The surface that this binder covered on the bacterial FeoA domain protein combined an exposed strand edge, a hydrophobic patch on the adjoining sheet, and a helix bearing both polar and nonpolar side chains. The binder was a 92-residue miniprotein. All the structures and effects on binding described here were predicted by computation, and none was measured.

Target sequence: MKLTDSTADMQGRILSVGGDDHFMNRITSIGITEGTAFQTVRNDRKMPVLIYLRETLISLNRADAERIEVEAV

Starting binder sequence: MKKILKDIKEILKEYVVEKGLPVEIIDDELKDYTVKELGEIILEFMKEIDEELYNKAIKKKKIIDDKEIKYGPLTVYIDDDGYNRIKFDPNQ

Folding the sequences together gives this model.
Amino acid sequence: MKLTDSTADMQGRILSVGGDDHFMNRITSIGITEGTAFQTVRNDRKMPVLIYLRETLISLNRADAERIEVEAV
Amino acid sequence: MKKILKDIKEILKEYVVEKGLPVEIIDDELKDYTVKELGEIILEFMKEIDEELYNKAIKKKKIIDDKEIKYGPLTVYIDDDGYNRIKFDPNQ
Repeated sequence: MKLTDSTADMQGRILSVGGDDHFMNRITSIGITEGTAFQTVRNDRKMPVLIYLRETLISLNRADAERIEVEAV
Repeated sequence: MKKILKDIKEILKEYVVEKGLPVEIIDDELKDYTVKELGEIILEFMKEIDEELYNKAIKKKKIIDDKEIKYGPLTVYIDDDGYNRIKFDPNQ
């Protein structure tokens, strides 16, 4: 599923990050890497997706979040 | 104010100040601002939310260049892809 398909309070794991090398480098630099556990804190349409990952809150615009594959755990 | 800025203010209050959690924010809508403009906006949010933290931040101002500015726990910078990033670590 895409990160944008997640719901508030969902526990998940990052499966893969899509896109070109620049996008992947940008996303991995903030700690979003394959296998990383996360929690969706808030996901309201028309707003950035807020996740909690490695003791840090990360706010991602919806276009970036659409390119991140996740699974519920 | 812009929706992204309102959202950032809520995150600063609810998660950073109240819970002591670091945050990192990346958003295309921030591209219309300079790092200085974003730094000033976030400082005003800090002043409204926690005046003591604001006072600490302004005492530790460090201008690195036009692509990065630091106010104690607050860092605003432009990454290699041209994105404005806001990083706030209340433990810095």

In the starting model, the binder's first strand and the loop before it formed backbone hydrogen bonds with target Leu57 and Ser59. Its first helix lay across the sheet, while binder Asp81, Tyr83 and Arg85 met the target helix. Each variant was made from the best design so far and compared with it.

With methionine in place of Tyr15, in the binder's first helix, predicted affinity decreased. The tyrosine had rested against target Val41, Leu50 and Leu57, whereas the variant could not be placed reliably on the target. A flexible chain may have been a poor substitute for the ring, and tyrosine stayed.

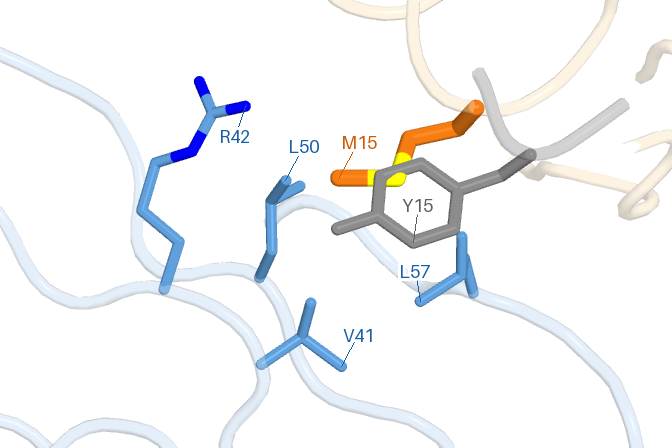
Methionine (orange) in place of binder Tyr15 (gray), with target Val41, Arg42, Leu50 and Leu57 in blue. Throughout, dashed lines are the polar contacts of just the one model drawn; some don't hold up in repeat predictions, and the text doesn't count them.

Lysine in place of Glu24, in the first strand, raised predicted affinity sharply and was carried forward. Both residues touched target Ile30 and made backbone hydrogen bonds to Leu57 and Ser59, but lysine also reached Thr56, perhaps thanks to its longer hydrocarbon stem. Elsewhere, binder Asp28 gained a hydrogen bond to target Asn61 and binder Asp81 a salt bridge to target Arg26, while binder Glu10 lost its bridge to target Arg42.

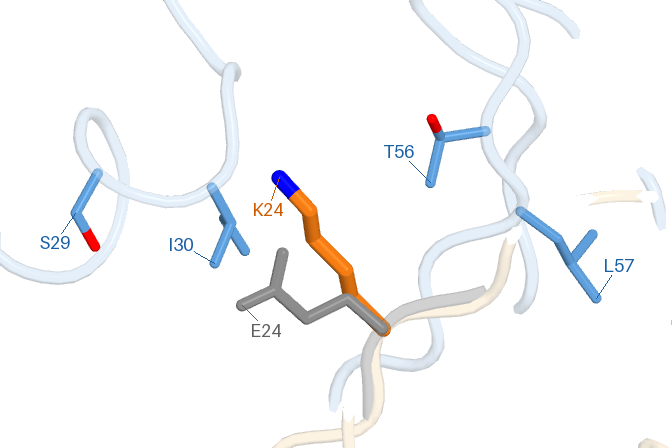
Lysine in place of binder Glu24, with target Ser29, Ile30, Thr56 and Leu57.

The variant with lysine in place of Ile78, in the fourth strand, came out behind in the prediction and was dropped. Neither residue had a lasting contact with the target, so the effect was probably indirect. Binder Ile26 gained contact with target Leu60, but binder Lys3, Lys24 and Ile25 lost theirs with target Met47, Thr56 and Ser59, respectively.

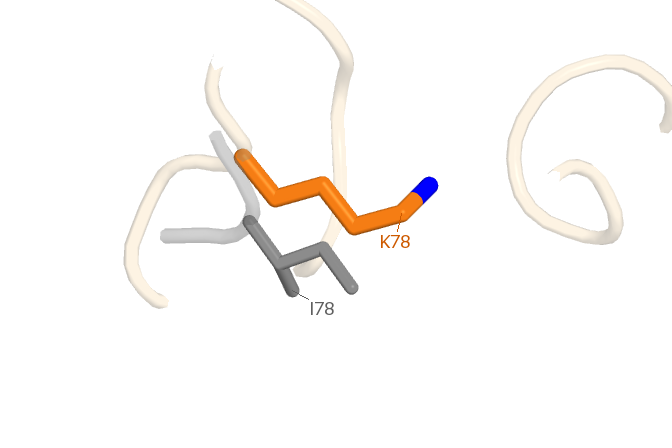
Lysine in place of binder Ile78, with the old binder laid onto the new pose and no target residue near enough to draw.

Alanine in place of Gly39, in the second helix, made the design more likely to bind, by the model, and was kept. The contacts offered no explanation, since neither residue steadily touched the target. Alanine favors a helix more than glycine does, so it may have steadied the binder's own fold.

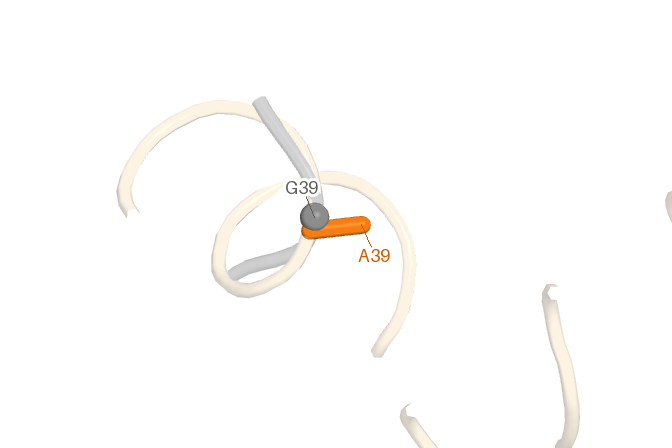
Alanine in place of binder Gly39, with no target residue near enough to draw.

Arginine in place of Tyr15 was predicted to destabilize the complex severely and was discarded. As with methionine, the model found no dependable binding arrangement. A charged group probably suited the hydrophobic patch of target Val41, Leu50 and Leu57 poorly, because burying a charge means stripping away its water.

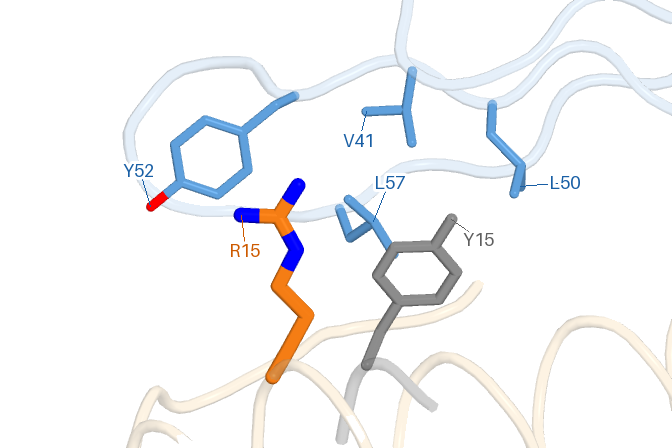
Arginine in place of binder Tyr15, with target Val41, Leu50, Tyr52 and Leu57.

With isoleucine in place of Leu21, in the loop before the first strand, predicted affinity rose, giving a new best design so far. Leucine had touched target Tyr52, and isoleucine touched both Tyr52 and Thr56. The two side chains are equal in size, so branching nearer the backbone may have given a closer fit.

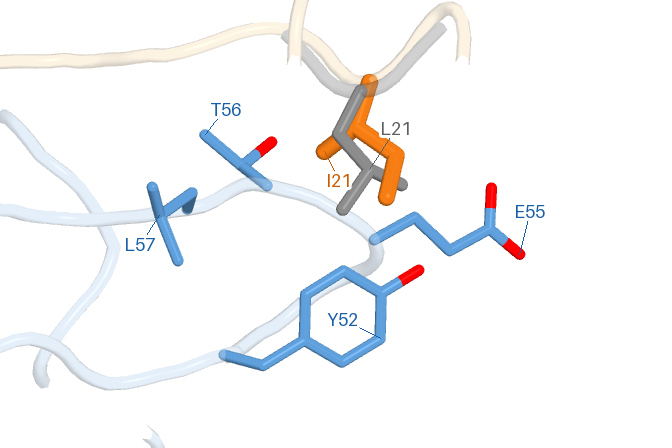
Isoleucine in place of binder Leu21, with target Tyr52, Glu55, Thr56 and Leu57.

Lysine in place of Glu10, in the first helix, left predicted affinity about the same and was not adopted. The glutamate had already lost its salt bridge to target Arg42, and lysine found no steady partner either, which may be why reversing the charge mattered little.

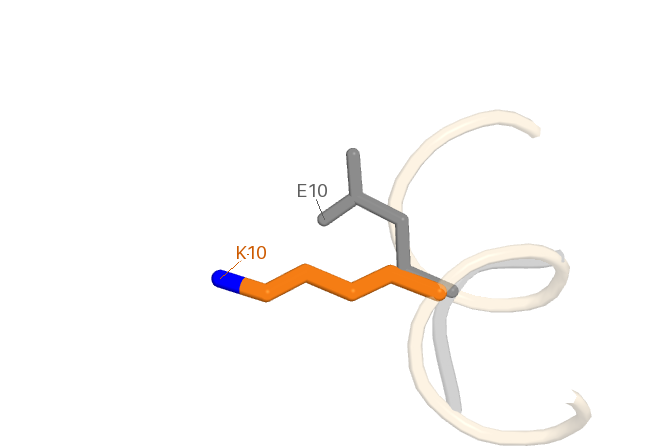
Lysine in place of binder Glu10, with no target residue near enough to draw.

Phenylalanine in place of Tyr15 came out far behind in the prediction, so tyrosine remained. By this stage the tyrosine touched only target Leu57, while phenylalanine also reached Val41 and Leu50. However, binder Lys3 and Asp7 lost contact with target Met47, and the salt bridge to target Arg42 passed from binder Asp7 to Glu14. Removing the hydroxyl may have shifted the helix, though the ring's own contacts did not explain the loss.

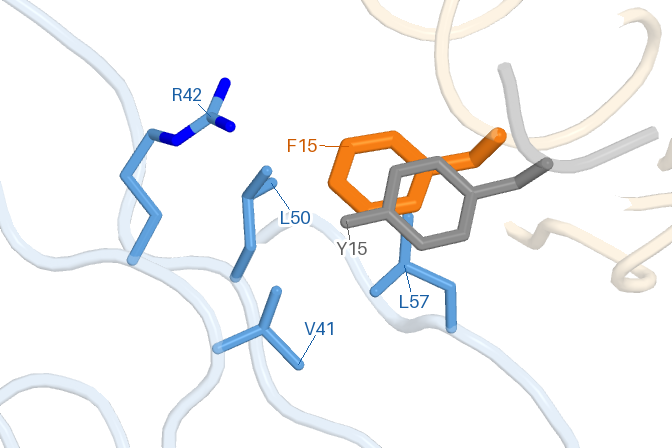
Phenylalanine in place of binder Tyr15, with target Val41, Arg42, Leu50 and Leu57.

With leucine in place of Asp81, in a binder loop, predicted affinity fell steeply, and the mutation was rejected. Aspartate had formed a hydrogen bond to target His22 and a salt bridge to Arg26. Leucine lay against both but could make neither bond, suggesting that this site needed a polar partner. The hydrogen bond from binder Asp28 to target Asn61 also disappeared.

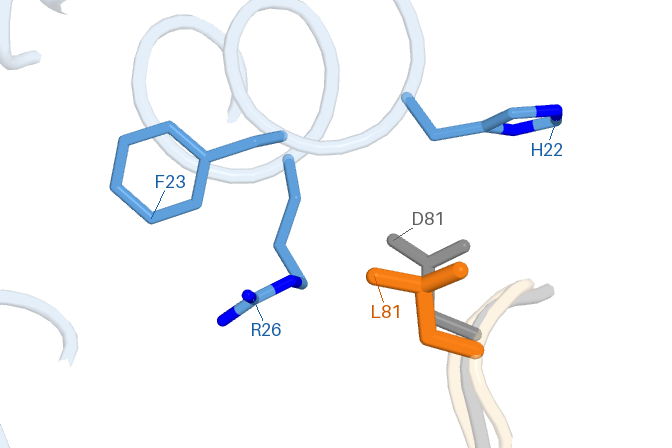
Leucine in place of binder Asp81, with target His22, Phe23 and Arg26.

Isoleucine in place of Arg85, in the fifth strand, made the design less likely to bind, by the model, and was set aside. Arginine had lain along target Arg26 and formed hydrogen bonds to its backbone and to Ser29. Isoleucine, probably too short to reach, held no steady contact, and binder Ile21 parted from target Thr56.

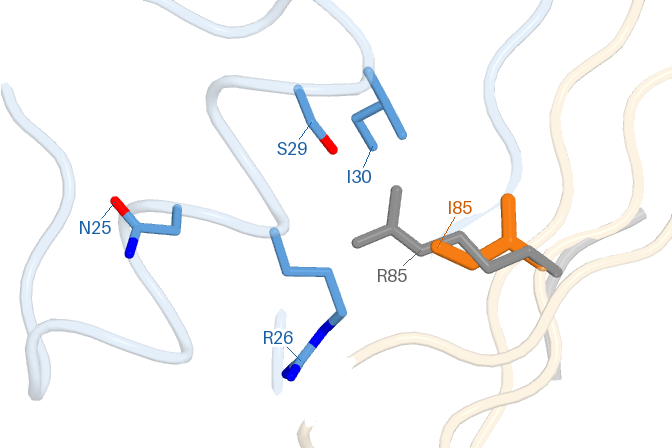
Isoleucine in place of binder Arg85, with target Asn25, Arg26, Ser29 and Ile30.

Leucine in place of Ile26, in the first strand, came out roughly level in the prediction, so isoleucine stayed. Leucine kept the contact with target Arg26 and the backbone bond to Ser59 but lost Ile30. Binder Lys3 gained a hydrogen bond to the backbone of target Lys46, while binder Ile21 lost target Thr56. A similarly sized aliphatic side chain seemed acceptable here.

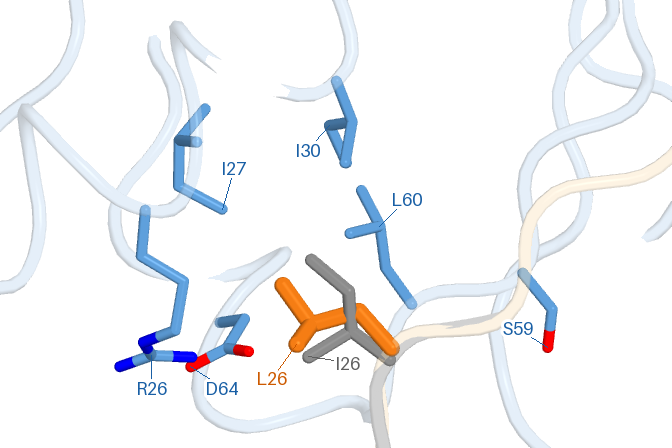
Leucine in place of binder Ile26, with target Arg26, Ile30, Ser59 and Leu60.

With methionine in place of Arg85, predicted affinity was essentially unchanged, and arginine was retained. Methionine gave up the bonds to target Arg26 and Ser29 but settled against Ile30. Unlike isoleucine, this long, unbranched chain still reached the helix, and its hydrophobic contact may have offset the lost bonds.

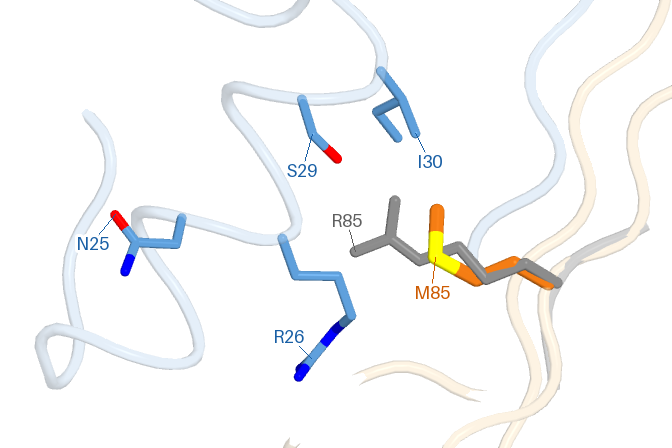
Methionine in place of binder Arg85, with target Asn25, Arg26, Ser29 and Ile30.

Glycine in place of Lys24 was predicted to destabilize the complex greatly and was not kept. The backbone bonds to target Leu57 and Ser59 survived, but the contacts with Ile30 and Thr56 vanished. Binder Ile21 also lost target Thr56, and binder Asp81 its bridge to target Arg26. Backbone pairing apparently needed the support of a side chain, and glycine's flexibility may have added to the cost.

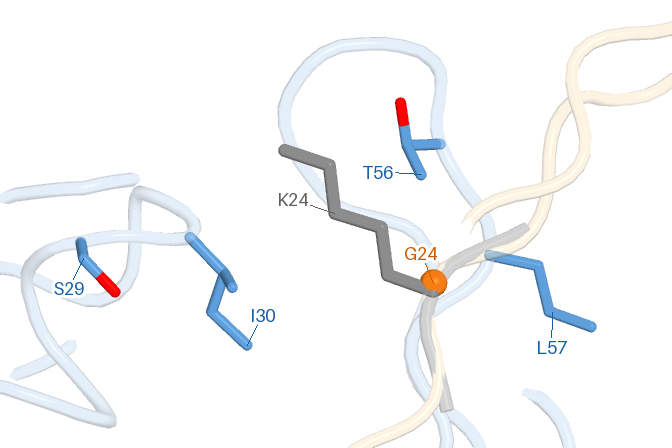
Glycine in place of binder Lys24, with target Ser29, Ile30, Thr56 and Leu57.

Proline in place of Asp81 decreased predicted affinity and was dropped. Proline engaged neither target His22 nor Arg26, and binder Asp28 lost its bond to target Asn61. Neighboring binder Asp80 took over the hydrogen bond to His22, which may have softened the loss, but the salt bridge went unreplaced.

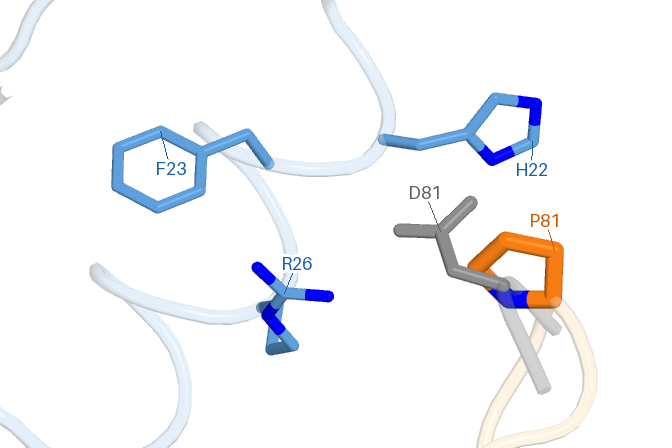
Proline in place of binder Asp81, with target His22, Phe23 and Arg26.

Glutamate in place of Lys24, a return to the starting residue, came out far behind in the prediction, so lysine stayed. Glutamate kept the backbone bonds and the contact with target Ile30, but neither it nor binder Ile21 touched target Thr56. A new hydrogen bond from binder Lys3 to the backbone of target Lys46 evidently did not compensate. The result again pointed to the value of covering Thr56.

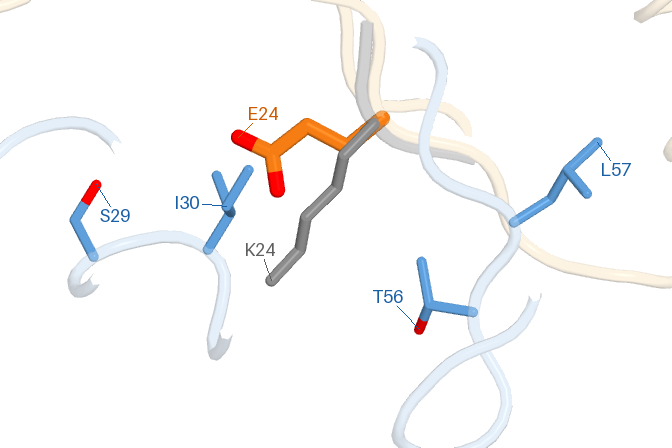
Glutamate in place of binder Lys24, with target Ser29, Ile30, Thr56 and Leu57.

Lysine in place of Ile78 was tried again, now alongside Ala39 and Ile21. Predicted affinity increased, and the mutation was carried forward. Position 78 still had no steady target contact, although binder Asp28 now nestled against target Asn61. The contacts did not clearly explain the reversal, which could reflect the changed background or variability in the prediction.

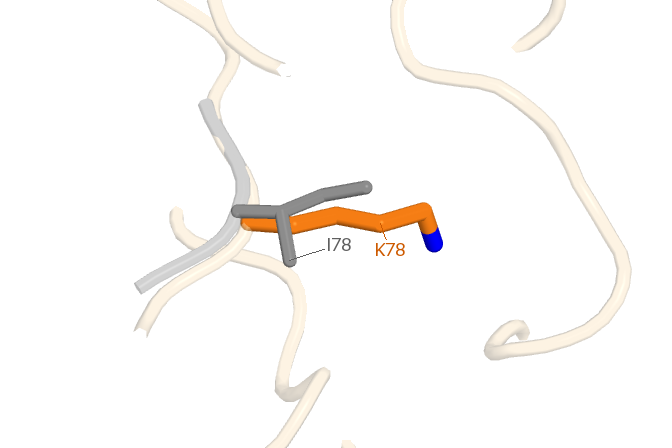
Lysine in place of binder Ile78, with no target residue near enough to draw.

Phenylalanine in place of Ile25, in the first strand, made the design much less likely to bind, by the model, and was rejected. Both residues touched target Ser59, but the larger ring seemed to reseat the binder. Binder Tyr15 gained target Val41 and Leu50, and binder Ile21 traded target Thr56 for Leu57. Meanwhile, binder Ile26 and Asp28 no longer rested against target Arg26 and Asn61, respectively.

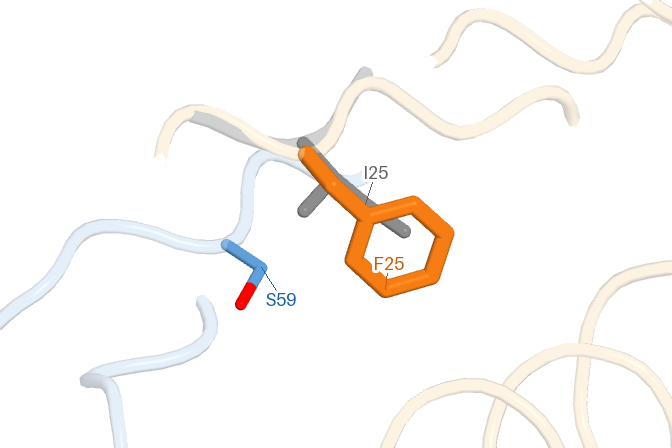
Phenylalanine in place of binder Ile25, with target Ser59.

With tryptophan in place of Ile26, predicted affinity fell sharply, and isoleucine was retained. Tryptophan preserved the contacts with target Arg26, Ile30, Ser59 and Leu60 and added a backbone bond to Asn61, while binder Tyr15 gained target Val41. Yet binder Ile4, Ile21 and Asp28 lost their close fit with target Pro48, Thr56 and Asn61, respectively. Accommodating the bulky ring may have disturbed the wider interface.

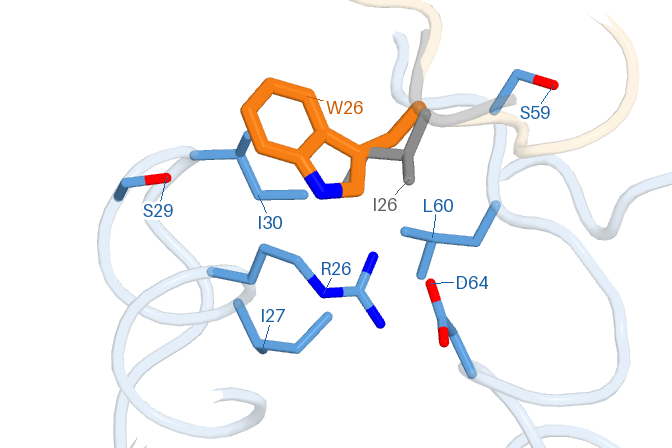
Tryptophan in place of binder Ile26, with target Arg26, Ile30, Ser59 and Leu60.

Tyrosine in place of Ile26 came out behind in the prediction and was set aside. It kept target Arg26, Ser59 and Leu60, adding a hydrogen bond to Arg26 and a contact with Asp64. However, both it and binder Lys24 lost target Ile30, suggesting that this ring also fitted less well than a compact aliphatic group.

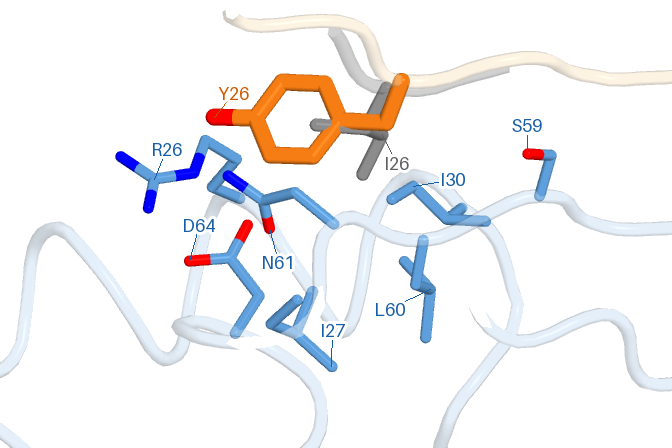
Tyrosine in place of binder Ile26, with target Arg26, Ile30, Ser59, Leu60 and Asp64.

The best design overall carried isoleucine in place of Leu21, lysine in place of Glu24, alanine in place of Gly39 and lysine in place of Ile78. It came out far ahead of the starting design in the prediction, and its interface was modelled with confidence.

Final binder sequence: MKKILKDIKEILKEYVVEKGIPVKIIDDELKDYTVKELAEIILEFMKEIDEELYNKAIKKKKIIDDKEIKYGPLTVYKDDDGYNRIKFDPNQ

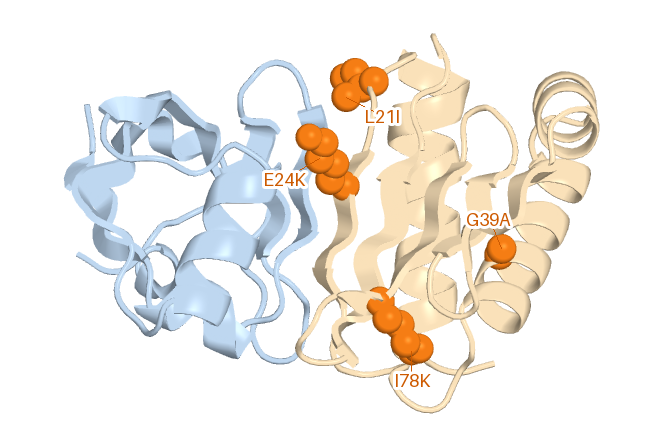
The whole final complex, with the target in pale blue, the binder in pale orange and the side chains that differ from the start as orange spheres.

For this target, the predictions favored a binder whose backbone at positions 22, 24 and 26 paired with target Leu57 and Ser59, supported by well-fitted side chains. These were isoleucine at binder position 21 against target Tyr52 and Thr56, lysine at 24 across target Ile30 and Thr56, isoleucine at 25, and isoleucine or leucine at 26. Around that strand, they favored tyrosine at binder position 15 over target Leu57, aspartate at 81 facing target His22 and Arg26, and a long side chain at 85, arginine or methionine, to reach the target helix. Away from the interface, alanine at 39 helped, while lysine at 78 helped only in the later background.

The predictions argued against aromatic rings at binder positions 25 and 26, glycine or glutamate at 24, nonpolar residues at 81, a short branched chain at 85, and every replacement tried for Tyr15. Extra contacts at a mutated residue did not ensure higher predicted affinity when others were lost across the interface.